# Redesigning a minibinder against a superoxide dismutase

The target is the Mn/Fe superoxide dismutase of *Porphyromonas gingivalis*.

Target sequence: MTHELISLPYAVDALAPVISKETVEFHHGKHLKTYVDNLNKLIIGTEFENADLNTIVQKSEGGIFNNAGQTLNHNLYFTQFRPGKGGAPKGKLGEAIDKQFGSFEKFKEEFNTAGTTLFGSGWVWLASDANGKLSIEKEPNAGNPVRKGLNPLLGFDVWEHAYYLTYQNRRADHLKDLWSIVDWDIVESRY

Starting binder sequence: QLLSVDEIKHRLEEADAAKNYQEAVAAMRALEELVRKSGVGFSEAKALLKQIPSLDNFSEDDQQVLEVHAAIWDDYVEYYERKRR

Here is the predicted structure of the unmutated complex.
Amino acid sequence: MTHELISLPYAVDALAPVISKETVEFHHGKHLKTYVDNLNKLIIGTEFENADLNTIVQKSEGGIFNNAGQTLNHNLYFTQFRPGKGGAPKGKLGEAIDKQFGSFEKFKEEFNTAGTTLFGSGWVWLASDANGKLSIEKEPNAGNPVRKGLNPLLGFDVWEHAYYLTYQNRRADHLKDLWSIVDWDIVESRY
Amino acid sequence: QLLSVDEIKHRLEEADAAKNYQEAVAAMRALEELVRKSGVGFSEAKALLKQIPSLDNFSEDDQQVLEVHAAIWDDYVEYYERKRR
Repeated sequence: MTHELISLPYAVDALAPVISKETVEFHHGKHLKTYVDNLNKLIIGTEFENADLNTIVQKSEGGIFNNAGQTLNHNLYFTQFRPGKGGAPKGKLGEAIDKQFGSFEKFKEEFNTAGTTLFGSGWVWLASDANGKLSIEKEPNAGNPVRKGLNPLLGFDVWEHAYYLTYQNRRADHLKDLWSIVDWDIVESRY
Repeated sequence: QLLSVDEIKHRLEEADAAKNYQEAVAAMRALEELVRKSGVGFSEAKALLKQIPSLDNFSEDDQQVLEVHAAIWDDYVEYYERKRR
């Protein structure tokens, strides 16, 4: 199976100023492309040569996992945003967030705290279990909740390639600003 | 306080000897910050970043992640060099 670099569902400058044109060009055009190219090279002649991306992330190790995990993470990341979106979830996901976290605002505070306290590079995820119970998952490096049997709903990238060009060391400001471009219809569809 | 290229190289060597992945990443960050704020040392920074994936004391898994970090910072050094024009 040949994995492909996803096409962005928006222009490279559409998410500015939250995610700058230059950040998208490097992040999607160089880093995600490299993860995809490496994945395709590494799986040749292995048990994963014809496996789908979720299976590879769930079962692989080492370099195959690192490149597959980052491919899956970035595919979810880049497709969950739309210009002019933001706001709050209104459907069953919104109800679950209110019930489990007390309010959408408290949920965002907990999510951002998890992202700022993640040591090093990685991802913070909102995920659900088979019963629809929500959790906030701190995943170092290339980690993704699918390895824990969880369904990833919303992920914020805290690798410095996601924010350093605009925010330098200000990870907290990156996380705070991302909420204004989340498309909650897309995130809800993953629930 | 900005570190010199030589100071940053020394910190990378110490992180390598100690197998301290996080200190290696911190040194790469300090290198990018030096280039961004001072506008000098672009060729030295690029050369140093290209050597980082070959650090001998890290595990193969840590070397792969360091390679990704080195590539990230090399892109940012290149960006600041172009923007300096």

All structures and binding outcomes described here are computed predictions, not measurements.

## Variant 1: Q64H, W73I, Y79Q

These substitutions lie in helix 4 of the starting binder. Gln64 hydrogen-bonds to target Asn66, Trp73 rests against target Glu160 and Tyr164, and Tyr79 meets target Glu22, Phe26 and Leu165.

Predicted affinity falls sharply, and the starting design is retained. The variant cannot be placed reliably on the target. Losing two aromatic side chains may remove important packing, but no single substitution can be blamed.

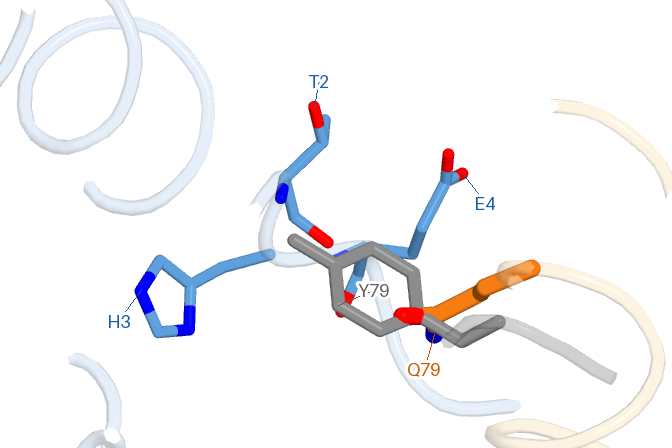
Y79Q near target Thr2, His3 and Glu4, with the old binder overlaid on the new pose (old side chain gray, new one orange, target residues blue). Throughout, dashed lines are the polar contacts of just the one model drawn; the text counts only contacts that most of the models share.

## Variant 2: V65T, W73H

In helix 4, threonine replaces Val65, which only grazes target Asn141 and Trp159. Histidine replaces Trp73, putting a smaller, more polar ring where the indole covers target Glu160 and Tyr164.

This variant scores far below the starting design and is discarded. Its binding geometry is uncertain. Both variants so far remove Trp73, which suggests that the large ring matters.

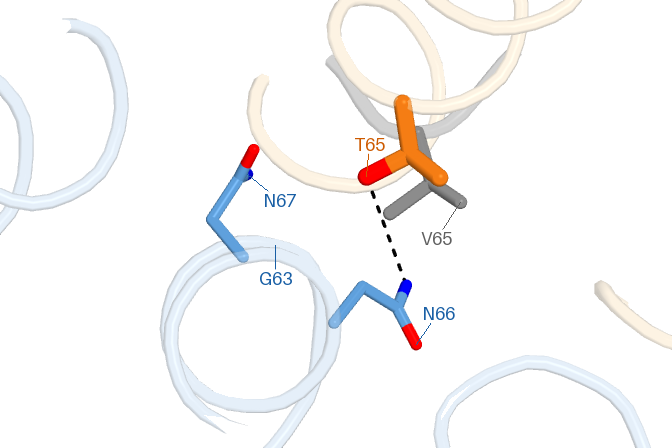
V65T near target Gly63, Asn66 and Asn67, with the old binder overlaid on the new pose.

## Variant 3: E32Y, E33D, V68Q

In binder helix 2, Glu32 touches target Tyr164, while Glu33 has no lasting contact. Val68, in helix 4, sits against target Tyr35 and Trp159.

The modelled interface improves greatly, making this the best design so far. Binder Tyr32 and Gln68 keep their predecessors' partners. Asp33 now touches and hydrogen-bonds to target Tyr164, which loses its contact with binder Tyr76. The shorter acid may position its carboxylate better for that bond, although any of the three substitutions could contribute.

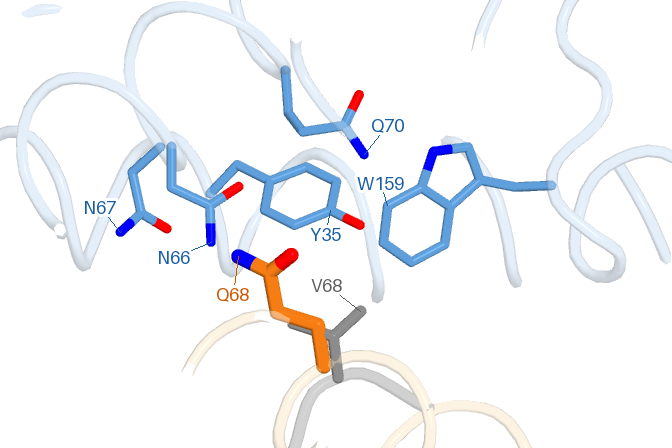
V68Q with target Tyr35, Asn66, Asn67, Gln70 and Trp159.

## Variant 4: Q68M, D75S, Y76I

Along helix 4, Gln68 contacts target Tyr35 and Trp159. Asp75 touches target Phe26, forms a salt bridge with Lys30 and hydrogen-bonds to His31. Binder Tyr76 nestles among target Phe26, His31, His161 and Leu165, bonding to the His161 backbone.

The combination is predicted to be damaging and is dropped. Met68 adds contact with target Asn66, but Ser75 trades the salt bridge for a hydrogen bond, and Ile76 reaches only target Leu165. Binder Asp33 also loses target Tyr164. The missing charge and ring probably outweigh the added packing.

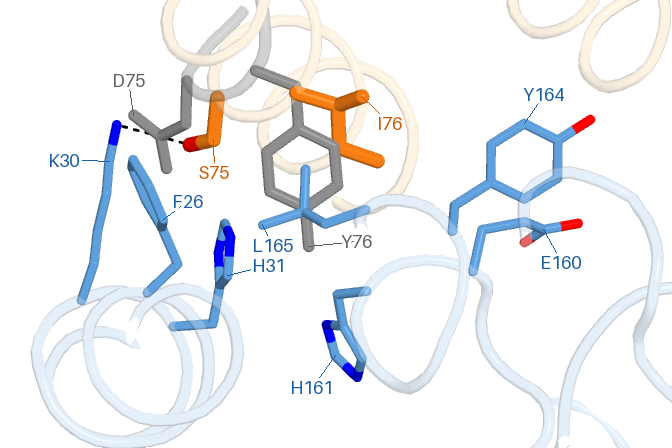
Y76I and D75S with target Phe26, Lys30, His31, His161 and Leu165.

## Variant 5: Q22N, W73L, Y80T

Gln22, in helix 2, lies against target Phe119. In helix 4, Trp73 covers target Glu160 and Tyr164, and Tyr80 brushes target Leu165.

By the model, this variant is much less likely to bind than the best design so far, and it is set aside. Asn22 still reaches target Phe119, but Leu73 and Thr80 find no stable partners. The binder shifts, and its Arg29 and Asp33 lose target Tyr164. Leucine may be too small to stand in for tryptophan.

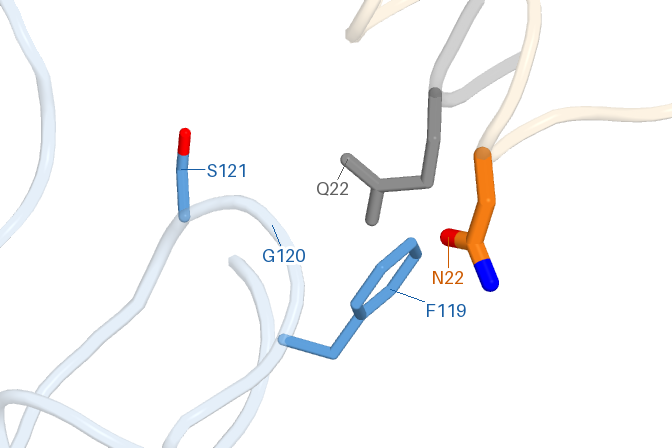
Q22N with target Phe119, Gly120 and Ser121.

## Variant 6: R29N, Q64D, Y76R

Arg29, in helix 2, forms a salt bridge with target Glu160 and leans on Tyr164. In helix 4, Gln64 bonds to the backbone of target Gly63, and Tyr76 occupies the patch around target Phe26 and His161.

The modelled interface deteriorates severely, so none of these substitutions is kept. No dependable pose emerges. Plausible causes include losing the salt bridge and putting a charge into a largely nonpolar patch.

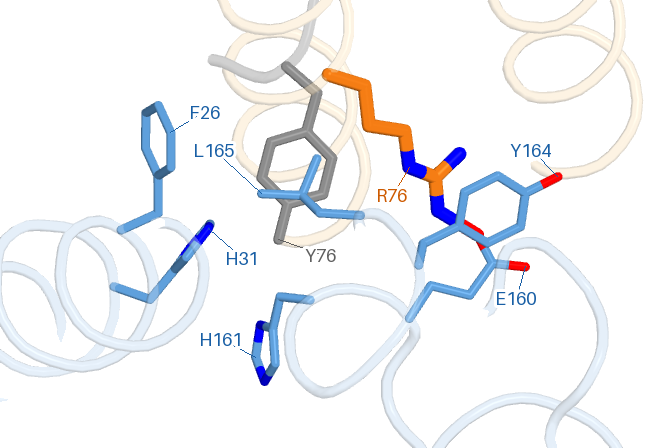
Y76R with target Phe26, His31, His161 and Leu165.

## Variant 7: Q22L, V65T, I72T

Gln22 of helix 2 touches target Phe119. In helix 4, Val65 meets target Asn141, and Ile72 fits against target His31, Trp159 and His161.

The substitutions are predicted to be tolerated, but bring no clear gain and are not adopted. Leu22 keeps its partner, and Thr65 adds target Trp159. Thr72 gives up that ring but hydrogen-bonds to target His31, which loses its bond to binder Asp75. Gains and losses may roughly cancel.

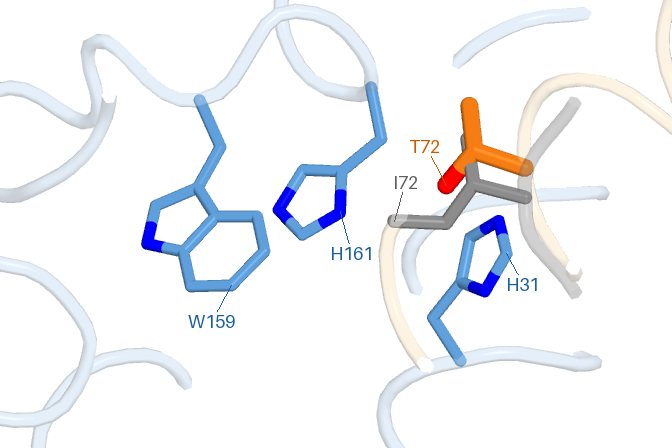
I72T with target His31, Trp159 and His161.

## Variant 8: I72Q, Y76Q

Ile72 and Tyr76, a turn apart in helix 4, both become glutamine. Together the original residues cover target Phe26, His31, Trp159, His161 and Leu165.

Predicted affinity drops steeply, and the pair is rejected. Gln72 hydrogen-bonds to target Glu160 and His161, and Gln76 to the Glu160 backbone, yet neither reaches target Phe26, His31 or Trp159. Polar groups must shed water to enter an interface, so the new bonds probably fail to repay the lost packing.

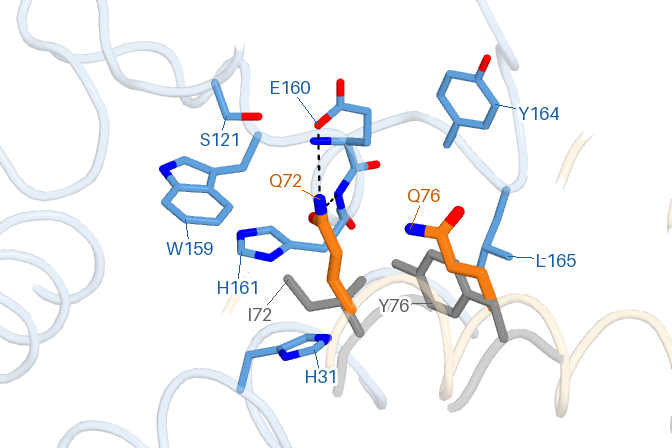
I72Q and Y76Q with target His31, Trp159, Glu160, His161 and Leu165.

## Variant 9: V65R

Val65, which touches target Asn141 from helix 4, becomes a long, positively charged arginine.

The variant scores about level with the best design so far and is not carried forward. Arg65 keeps that contact and hydrogen-bonds to target Asn66, but binder Tyr21 and Gln64 lose their bonds to target Asn141 and Gly63, respectively. The site appears to have room for a larger residue without rewarding this one.

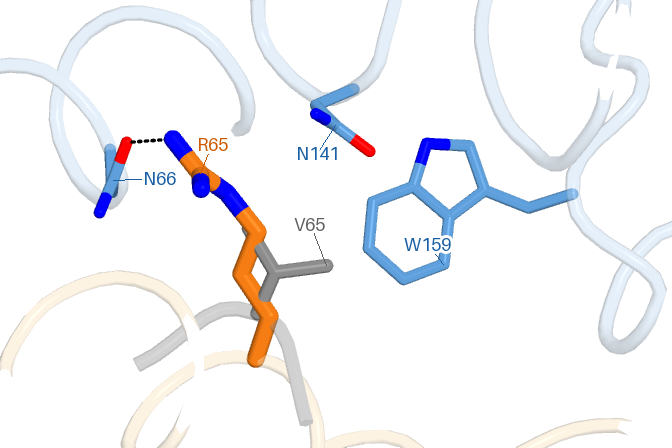
V65R with target Asn66, Asn141 and Trp159.

## Variant 10: Q22M

Methionine replaces Gln22 where helix 2 meets target Phe119.

Predicted affinity is essentially unchanged, so glutamine stays. Met22 touches both Phe119 and Gly120 of the target. Elsewhere, binder Lys83 gains a salt bridge with target Glu22, while binder Tyr79 loses target Leu165. As with leucine earlier, a more hydrophobic residue here seems to offer little.

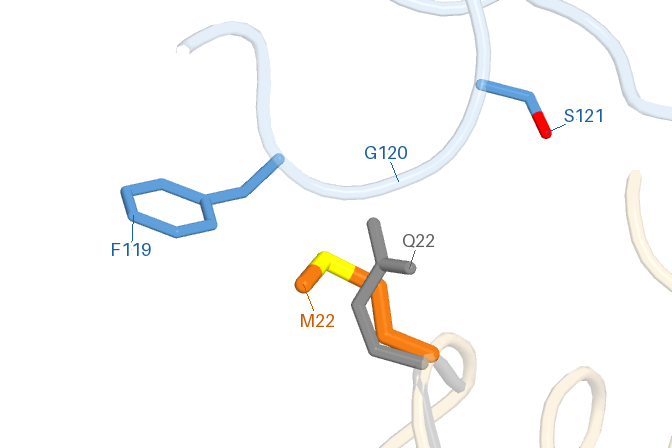
Q22M with target Phe119, Gly120 and Ser121.

## Variant 11: Q64Y, I72L, W73N

In helix 4, Gln64 bonds to the backbone of target Gly63. Ile72 contacts target His31, Trp159 and His161, and Trp73 spans target Glu160 and Tyr164.

Together the substitutions are predicted to be highly damaging, and they are discarded. Tyr64 reaches target Asn66 and Asn67, and Leu72 preserves the isoleucine's contacts. Asn73, however, makes no lasting contact, and binder Asp33 again loses target Tyr164. Removal of the tryptophan is the likeliest cause.

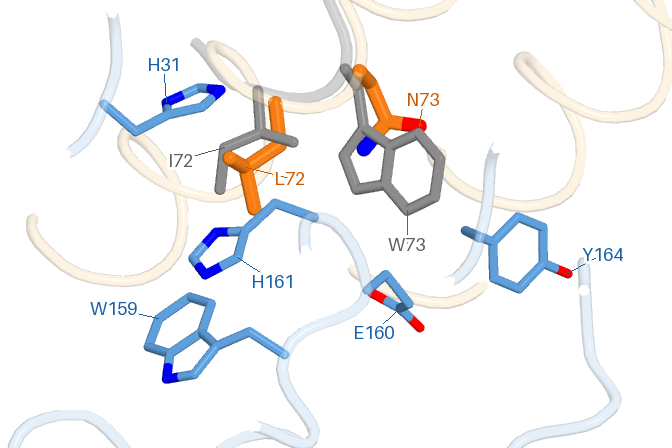
I72L and W73N with target His31, Trp159, Glu160, His161 and Tyr164.

## Variant 12: Q64M

Gln64 in helix 4 becomes methionine, removing the amide at the position that hydrogen-bonds to the backbone of target Gly63.

Predicted affinity rises, and this becomes the best design so far. Met64 lies against target Gly63 and Asn66. Made alone, the substitution earns the credit. A flexible nonpolar chain probably gains more from covering this surface than glutamine does from a bond that competes with water.

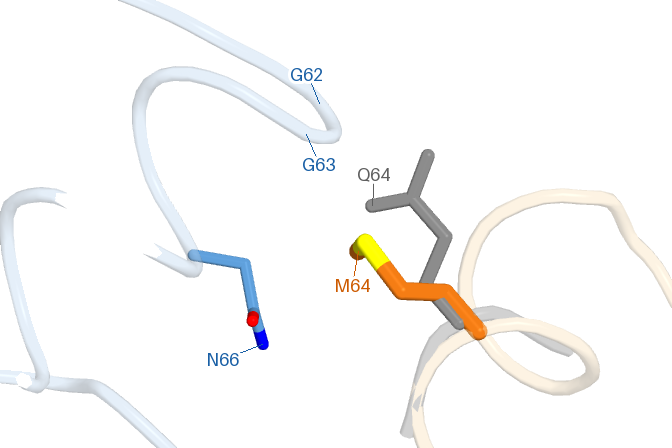
Q64M with target Gly62, Gly63 and Asn66.

## Variant 13: E23A, Y76F

Glu23 in helix 2 has no persistent target contact. Tyr76 in helix 4 touches target Phe26, His31, His161 and Leu165 and bonds to the His161 backbone.

The pair is predicted to be advantageous, and both substitutions are carried forward. Phe76 loses the hydrogen bond and the His31 contact but keeps the other partners, suggesting that the ring matters more than the hydroxyl. Ala23 stays clear of the target but may stabilize its helix. The contacts alone do not explain the gain.

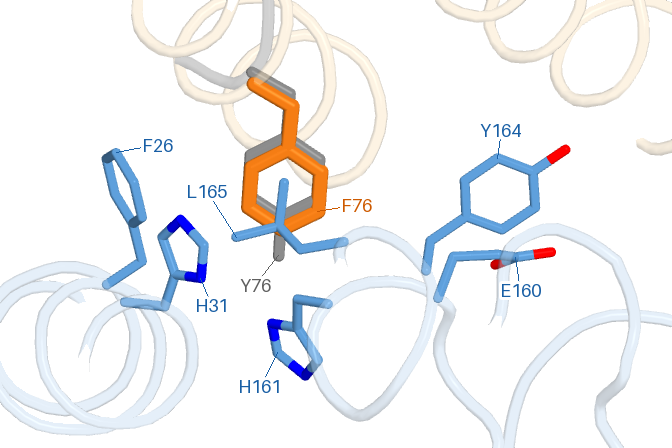
Y76F with target Phe26, His31, His161 and Leu165.

## Variant 14: L55F

Leu55, a binder loop residue with no regular target partner, becomes phenylalanine.

By the model, binding is about as likely as before, and leucine is retained. Phe55 does not engage the target either, which probably explains the lack of effect.

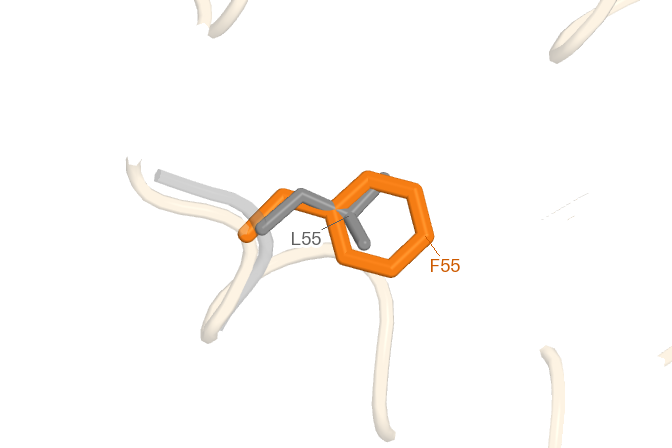
L55F, with no target residue close enough to be drawn.

## The resulting design

Variant 13 is the best overall and scores far above the starting design in the predictions. It carries E23A, E32Y, E33D, Q64M, V68Q and Y76F, and its interface is modelled with confidence.

Final binder sequence: QLLSVDEIKHRLEEADAAKNYQAAVAAMRALYDLVRKSGVGFSEAKALLKQIPSLDNFSEDDQMVLEQHAAIWDDFVEYYERKRR

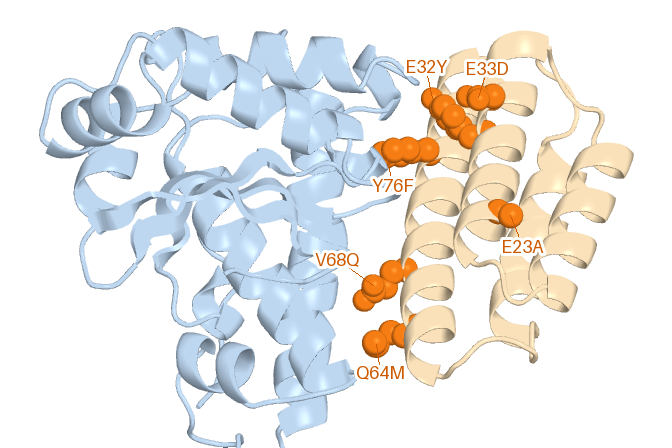
The final complex, with the target pale blue, the binder pale orange and the side chains that differ from the start as orange spheres.

## What the predictions favor

The predictions favor a largely nonpolar face on binder helix 4. It offers methionine at 64 against target Gly63 and Asn66, tryptophan at 73 against target Glu160 and Tyr164, and an aromatic ring at 76 against target Phe26, His161 and Leu165. Position 72 suits a compact, branched residue such as isoleucine, with threonine tolerated in one combination. Binder Gln68 and Tyr79 extend this face, though neither is tested alone.

Polar contacts surround this packing. The best design keeps salt bridges from binder Arg29 to target Glu160 and from binder Asp75 to target Lys30, while Tyr32 and Asp33 of helix 2 engage target Tyr164. Binder positions 22, 55 and 65 accept other side chains with little predicted effect.

The main changes to avoid are shrinking Trp73, removing the ring at 76, and trading the packing at 72 and 76 together for hydrogen bonds. Every variant that does so lowers predicted affinity, although each carries more than one substitution.